The target is a bacterial HTH tetR-type domain-containing protein.

Target sequence: MEIQLHIKMNEKLFLRNPEQSELGRKIIFHSIQLIHKNGFEDFTFKKLAKEMGSTEAGIYRYFENKHKLLIYLTAWYWSWLEYQLNFHTHNIDDPTVKLKRVIKLLASTVEDDVRTDHIDENTLHQVIITEGSKTYLTRNVSEDNKDQLFKPYKDLCAIIGNMIVECNPNYKYPKSLASTIIEMAHFQNFFMHNLPSLTDFGVHKDELEIISFLEDLVFSVLIKA

Starting minibinder: MTKKERRKARINAFFSEVSALIEAAKQADEDGEEPEAVDLILNTDEDDEEPDRILIVRPRRKR

In silico complex, binder last:
Amino acid sequence: MEIQLHIKMNEKLFLRNPEQSELGRKIIFHSIQLIHKNGFEDFTFKKLAKEMGSTEAGIYRYFENKHKLLIYLTAWYWSWLEYQLNFHTHNIDDPTVKLKRVIKLLASTVEDDVRTDHIDENTLHQVIITEGSKTYLTRNVSEDNKDQLFKPYKDLCAIIGNMIVECNPNYKYPKSLASTIIEMAHFQNFFMHNLPSLTDFGVHKDELEIISFLEDLVFSVLIKA
Amino acid sequence: MTKKERRKARINAFFSEVSALIEAAKQADEDGEEPEAVDLILNTDEDDEEPDRILIVRPRRKR
Repeated sequence: MEIQLHIKMNEKLFLRNPEQSELGRKIIFHSIQLIHKNGFEDFTFKKLAKEMGSTEAGIYRYFENKHKLLIYLTAWYWSWLEYQLNFHTHNIDDPTVKLKRVIKLLASTVEDDVRTDHIDENTLHQVIITEGSKTYLTRNVSEDNKDQLFKPYKDLCAIIGNMIVECNPNYKYPKSLASTIIEMAHFQNFFMHNLPSLTDFGVHKDELEIISFLEDLVFSVLIKA
Repeated sequence: MTKKERRKARINAFFSEVSALIEAAKQADEDGEEPEAVDLILNTDEDDEEPDRILIVRPRRKR
């Protein structure tokens, strides 16, 4: 028995909606796999077409360029995390408990009864850890922001920031802490596997240690303020 | 109700229904039955003719 999740995406991310055709869904599926395998810098629509048994021209009918495709993947992931966060917190009144659940969701792999067939959420999570910042660390970020391409990320940060305010209405930096939590969950995972001297977690490579660290960081500052 | 309160109420109602749908689907699977094919829809923008984001959750038979 499966339960399907569908997320309508910002139409400025694509030329033709990839979720509405079998070819489009294959583009998304194989992009995630190939970017995970080879990294975003070495990823090209030519390589994607070869992997899929398709043509570059077919892929360009859906996405203007690989940058827009990467933003699509990250925007979907942030929207999916917002779904997960709401699902796991909608019946929780205690903001401390809600915020702990958020930290767990950001730092670990999520198992869920709801899925999307053409998207492997766990593989996408790994892509986001290594490649997600490349969506906004660009010279074109202002134009992308004018098109609302980062709205899912901003919405996720706003939800977390509101939980921080609920925990401590006097805390001065709820927005900055919210985005710091998201980015640091991913950076600590990246350091754990790739730059182990920059983290305490390089020996055991255990995501639970990242959760414990983030809880210690976050609640230490919220209590003192 | 304010606009923020109505949005929060819609989100809470939607996710309560998602939880109920998941439990019903698990029960149907245990009973050897197909779940009812119903789409749960959340529009994330109250003004809604062109919502910013739509979440659809639906049961379906495993392959």

Nothing here rests on binding measurements; every structure and outcome is a prediction.

Round 1 makes two changes to the binder, F15→S and D29→K. F15, in the first helix, packs against the target's Y83, N86, F87 and H90, while D29, further along that helix, touches the target's M1. The variant is predicted to associate far less readily than the starting sequence, which remains the working design. No reliable bound structure emerges. Stripping a ring from a largely aromatic patch is a plausible cause, but the charge reversal at 29 could also contribute.

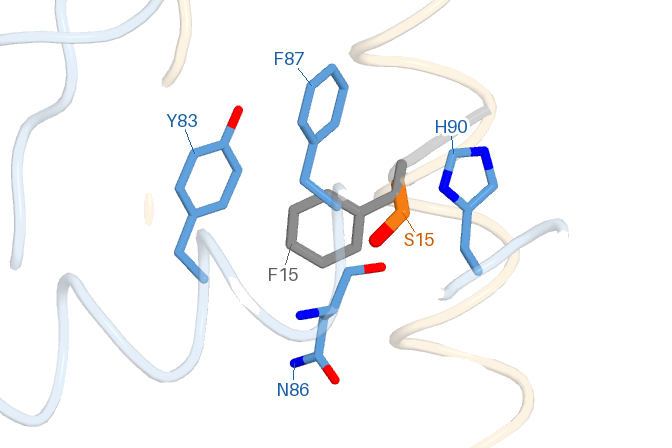
F15→S beside the target's Y83, N86, F87 and H90, with the old side chain gray, the new one orange and target residues blue. Only one of the repeated predictions is pictured each time, with dashes for its possible hydrogen bonds; only those that persist from model to model count as bonds in the text.

Round 2 tries L55→F in the binder's second strand, where the leucine touches the target's I7. The computed result is a gain in binding, and this becomes the working design. F55 keeps that contact and adds the target's L5, S79, E82 and Y83. The larger ring probably fills the space between the target's N-terminal strand and the neighboring helix, tying the binder to both.

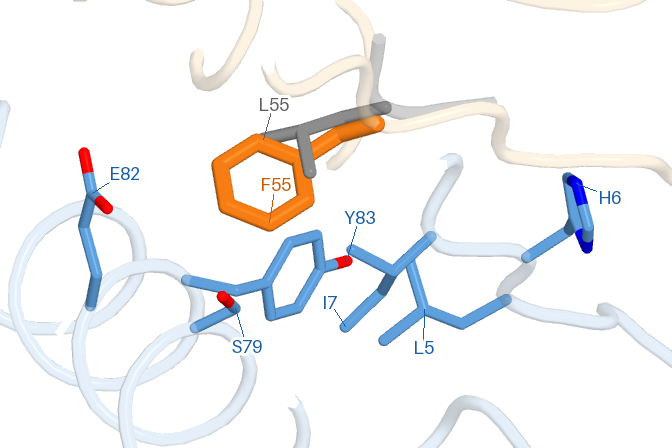
L55→F with the target's L5, H6, I7, S79, E82 and Y83.

Round 3 is F15→Y, at the ring lying against the target's Y83, N86, F87 and H90. The predicted verdict is an equivalent binder, so the working design keeps F15. Tyrosine touches the same residues, while the binder's I11 loses contact with the target's N86. The patch seems to accept the hydroxyl without rewarding it.

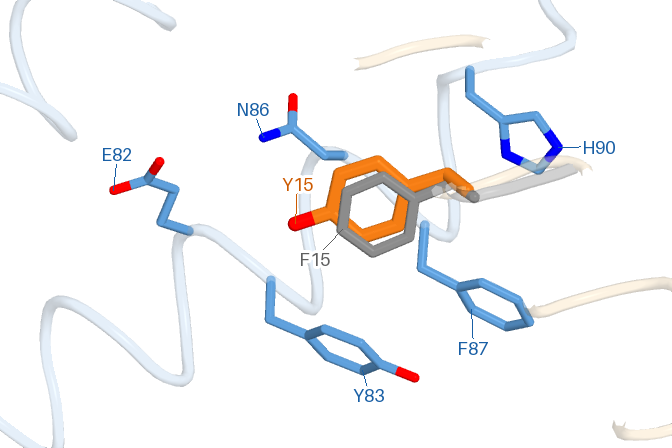
F15→Y with the target's E82, Y83, N86, F87 and H90.

Round 4 tests R60→K. This binder strand residue shares a backbone hydrogen bond with the target's E2 and packs against its Q4. The variant is expected to associate about as readily as the working design and is not kept. Lysine preserves both interactions and forms salt bridges with the target's E2 and D117. Arginine made those same bridges in the starting model, so the two positive side chains look interchangeable here.

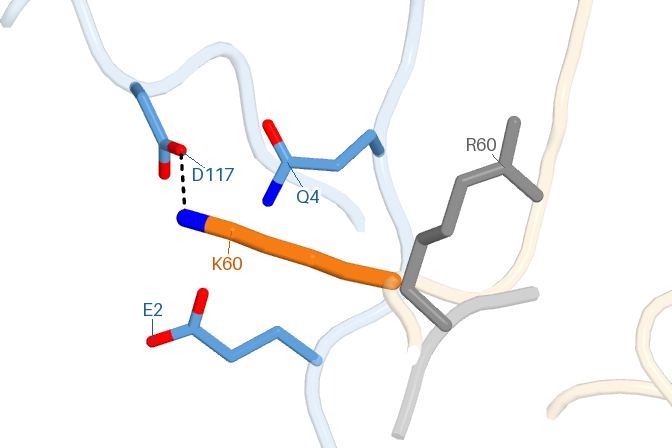
R60→K with the target's E2, Q4 and D117.

Round 5 combines R53→Y and F55→L. The binder's R53, in the loop before the second strand, touches the target's S79 and P152 and forms salt bridges with its E82 and D155. F55 sits among the target's L5, I7, S79, E82 and Y83. Modelled binding shows a loss, and the pair is dropped. The binder shifts: Y53 now lies against the target's L5, I7 and Y83, L55 moves to its I3, L5 and V114, and the backbone bond from binder I54 to target K8 disappears. Losing the salt bridges and shrinking the side chain at 55 could both matter.

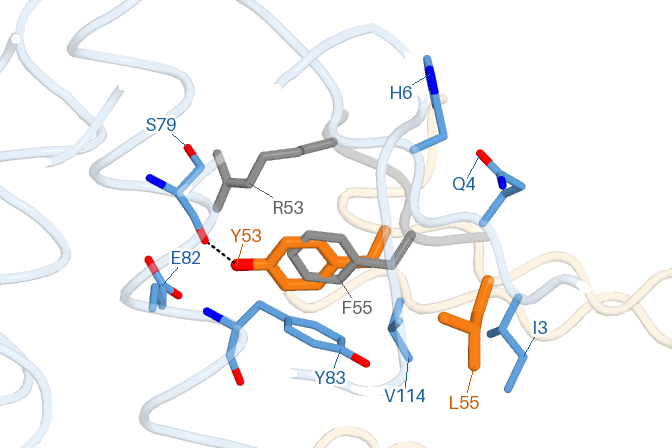
R53→Y and F55→L near the target's I3, S79, E82, Y83 and V114, with the old binder laid onto the new pose.

Round 6 makes I54→T. The binder's I54 both packs against the target's K8 and pairs with its backbone. The prediction is an improved binder, and T54 joins the working design. The backbone bond survives, the packing goes, and the binder's D52 gains a hydrogen bond to the target's N10. Threonine is branched like isoleucine and suits a strand, and its polarity may be more comfortable beside a lysine.

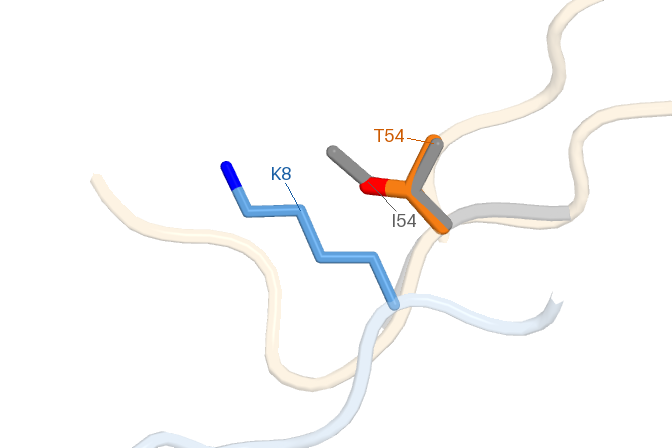
I54→T with the target's K8.

Round 7 tries S16→D in the binder's first helix, where serine only grazes the target's H90. The variant is predicted to associate as readily as the working design, so S16 stays. Aspartate does hydrogen-bond to H90, but such a bond at the rim may do little more than replace bonds to water.

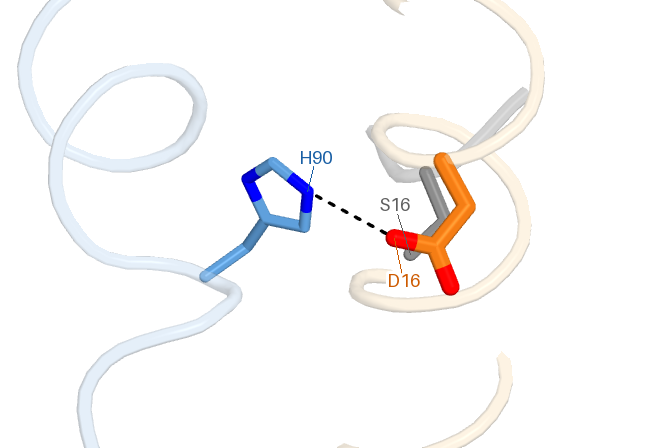
S16→D with the target's H90.

Round 8 is F15→W, again at the binder ring facing the target's Y83, N86, F87 and H90. The computed result is a large loss in binding, and the change is discarded. Tryptophan reaches the same residues, but binder I11 loses target N86 and binder F55 loses target L5. Those differences hardly explain so large a drop. The double ring may be too bulky to let the binder's helix and strand both settle.

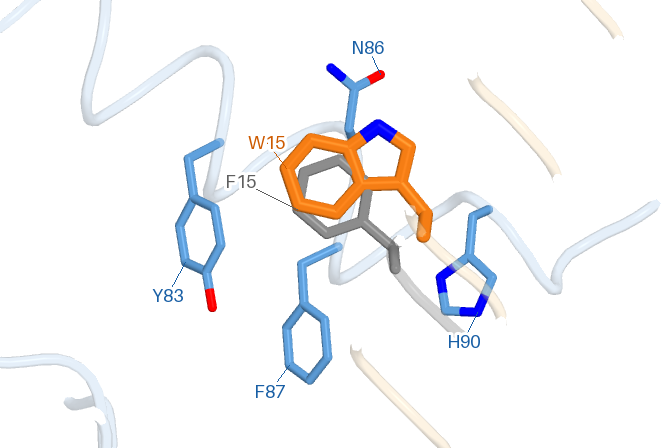
F15→W with the target's Y83, N86, F87 and H90.

Round 9 pairs F15→Y with E46→D. F15 occupies its usual patch on the target, Y83, N86, F87 and H90, while the binder's loop residue E46 has no lasting contact. The predicted verdict is an improved binder, and both changes enter the working design. Y15 keeps the same partners, D46 likewise makes no stable contact, and the binder's R53 picks up the target's I7 and M9. The shorter side chain at 46 might reshape the loop. However, E46→D is never tested alone, and F15→Y was neutral on an earlier background, so neither can be given the credit.

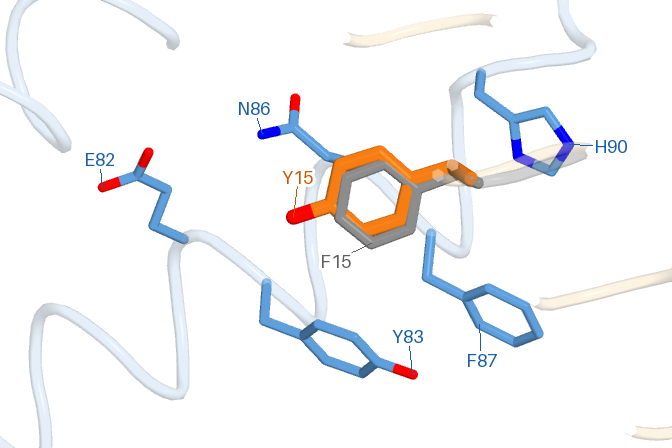
F15→Y with the target's E82, Y83, N86, F87 and H90.

Round 10 tests R53→K. The binder's arginine now packs against the target's I7, M9 and P152, hydrogen-bonds to S79 and forms salt bridges with E82 and D155. The variant is expected to associate less readily, so R53 stays. Lysine retains both salt bridges and touches S79, but loses the hydrogen bond and the other packing. Charge alone seems insufficient: arginine's flat, branched tip can serve more partners at once.

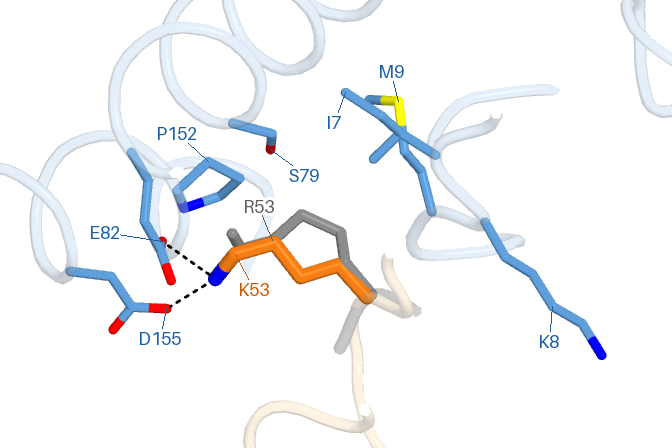
R53→K with the target's I7, K8, M9, S79, E82, P152 and D155.

Round 11 makes F55→V, replacing the binder ring nestled among the target's L5, I7, S79, E82 and Y83. Modelled binding suffers a large loss, and F55 is retained. The binder moves, valine only brushes the target's I3, Q4, L5 and Y83, and binder L21 and A25 come away from target I3. Together with the leucine result, this suggests that the site needs a side chain large enough to span strand and helix.

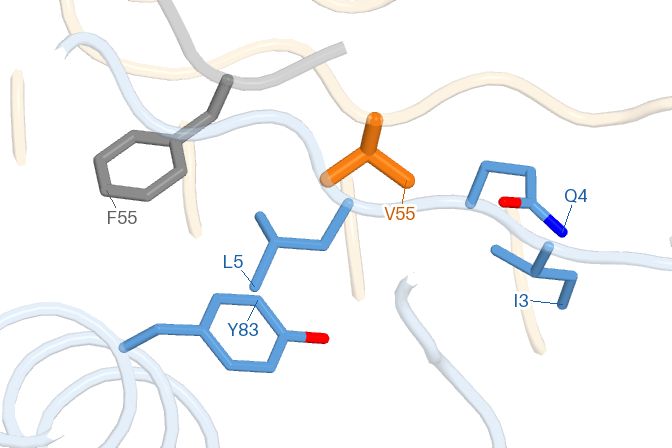
F55→V near the target's I3, Q4, L5 and Y83, with the old binder laid onto the new pose.

Round 12 combines R53→K with I56→Y. The binder's R53 holds its network around the target's S79, E82 and D155, and I56 pairs with the backbone of the target's H6. The prediction is a severely impaired binder, and neither change is kept. K53 keeps only the E82 salt bridge, while Y56 packs against H6 without the backbone bond. The drop exceeds that for R53→K alone, so tyrosine probably adds harm, at least in this combination, by disturbing the strand pairing.

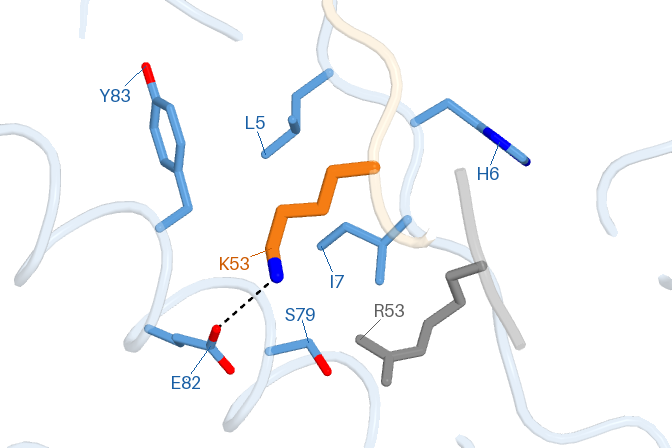
R53→K near the target's L5, H6, I7, S79, E82 and Y83, with the old binder laid onto the new pose.

Round 13 tries I56→T, at the binder residue whose backbone bonds to the target's H6. The variant is predicted to associate about as readily as the working design, which keeps I56. Threonine preserves the bond. This position seems to contribute mainly through its backbone, which either of these branched residues can hold in place.

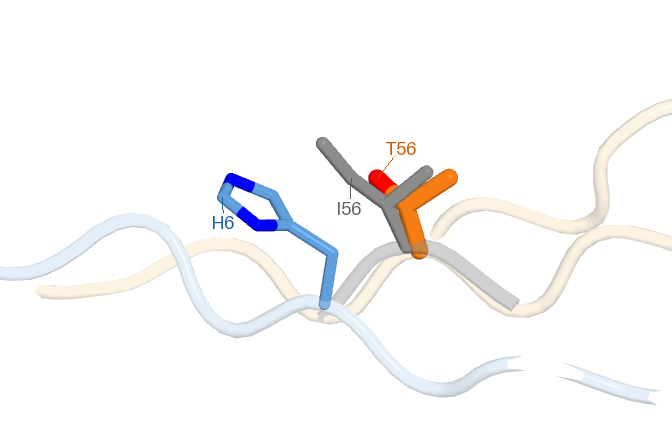
I56→T with the target's H6.

Round 14 makes N12→Y and R58→Q. The binder's N12, in the first helix, lies just within reach of the target's H90, and R58 pairs with the backbone of the target's Q4 while touching its H6. Computed binding is at parity, and the working design is unchanged. Y12 packs against H90, and Q58 keeps the backbone bond but loses H6. Both side chains may matter little, or a gain and a loss may cancel.

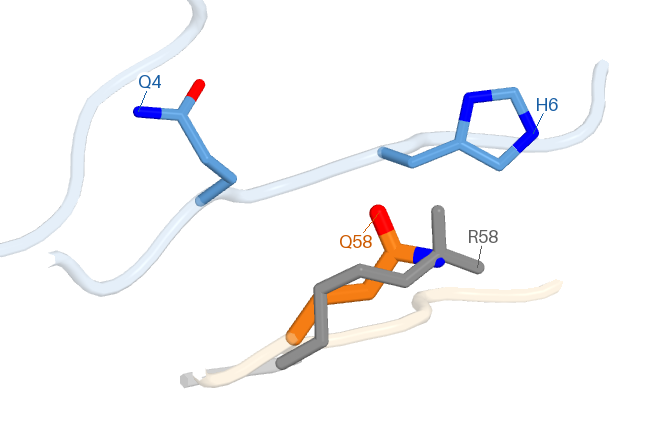
R58→Q with the target's Q4 and H6.

Round 15 is A25→Q in the binder's first helix, where alanine sits against the target's M1 and I3. The predicted verdict is a much poorer binder, so A25 stays. Glutamine touches only I3 and the binder repositions, with its V38 now pairing with the backbone of the target's E2 and Q4. The hydrogen bond from binder D29 to target M1 is lost. A long polar side chain probably cannot fit this snug, nonpolar spot.

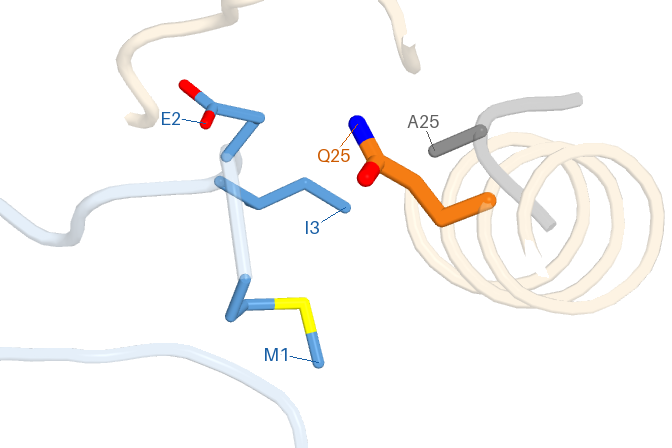
A25→Q near the target's M1, E2 and I3, with the old binder laid onto the new pose.

Round 16 combines V57→L and R58→Y in the binder's second strand. V57 touches the target's Y83, and R58 bonds to the backbone of its Q4 and rests on H6. The variant is expected to associate less readily and is set aside. L57 adds the target's I3, L5 and V114, while Y58 keeps the backbone bond and trades H6 for packing on Q4. The contacts do not explain the loss, and the two changes cannot be separated.

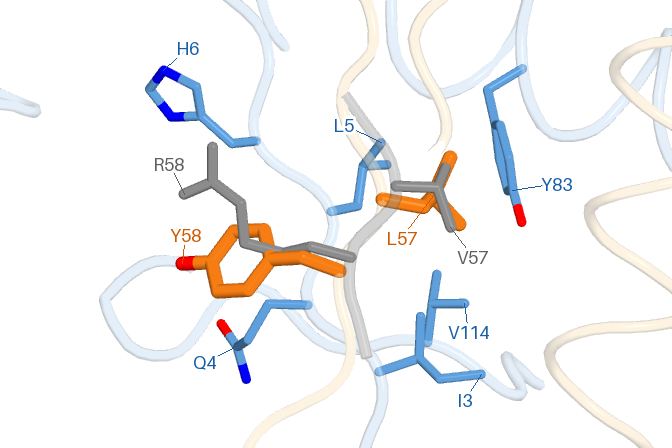
V57→L and R58→Y with the target's I3, Q4, L5, H6, Y83 and V114.

The best design is the one from round 9, carrying F15→Y, E46→D, I54→T and L55→F. It is predicted to bind far better than the starting sequence, with a confidently modelled interface.

Final sequence: MTKKERRKARINAFYSEVSALIEAAKQADEDGEEPEAVDLILNTDDDDEEPDRTFIVRPRRKR

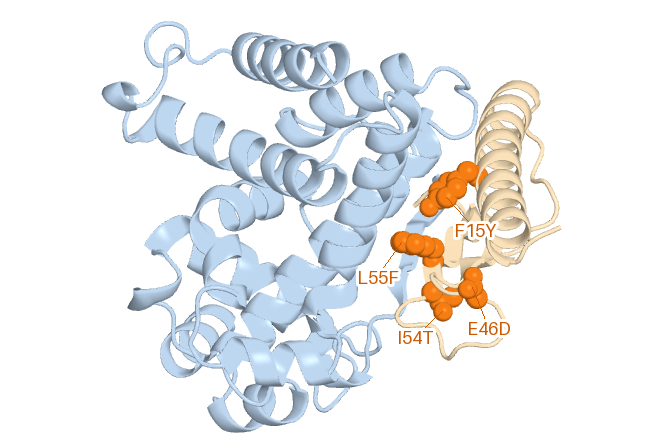
The whole final complex, with the target pale blue, the binder pale orange and the side chains that differ from the start as orange spheres.

Against this target, the predictions favor a binder that pairs with the N-terminal strand, with binder positions 52, 54, 56, 58 and 60 bonding to the backbone of the target's N10, K8, H6, Q4 and E2. Threonine beats isoleucine at 54, either serves at 56, and arginine or lysine suits 60.

The key binder side chains are phenylalanine at 55, bridging the target's L5 and I7 to its Y83; arginine at 53, engaging its S79, E82 and D155; phenylalanine or tyrosine at 15, against its Y83, N86, F87 and H90; and a small alanine at 25, beside its M1 and I3.

The models argue against smaller side chains at 55, lysine at 53, tryptophan at 15, glutamine at 25 and, less certainly, tyrosine at 56. Extra contacts with the target's H90 bring no predicted gain in the variants tried.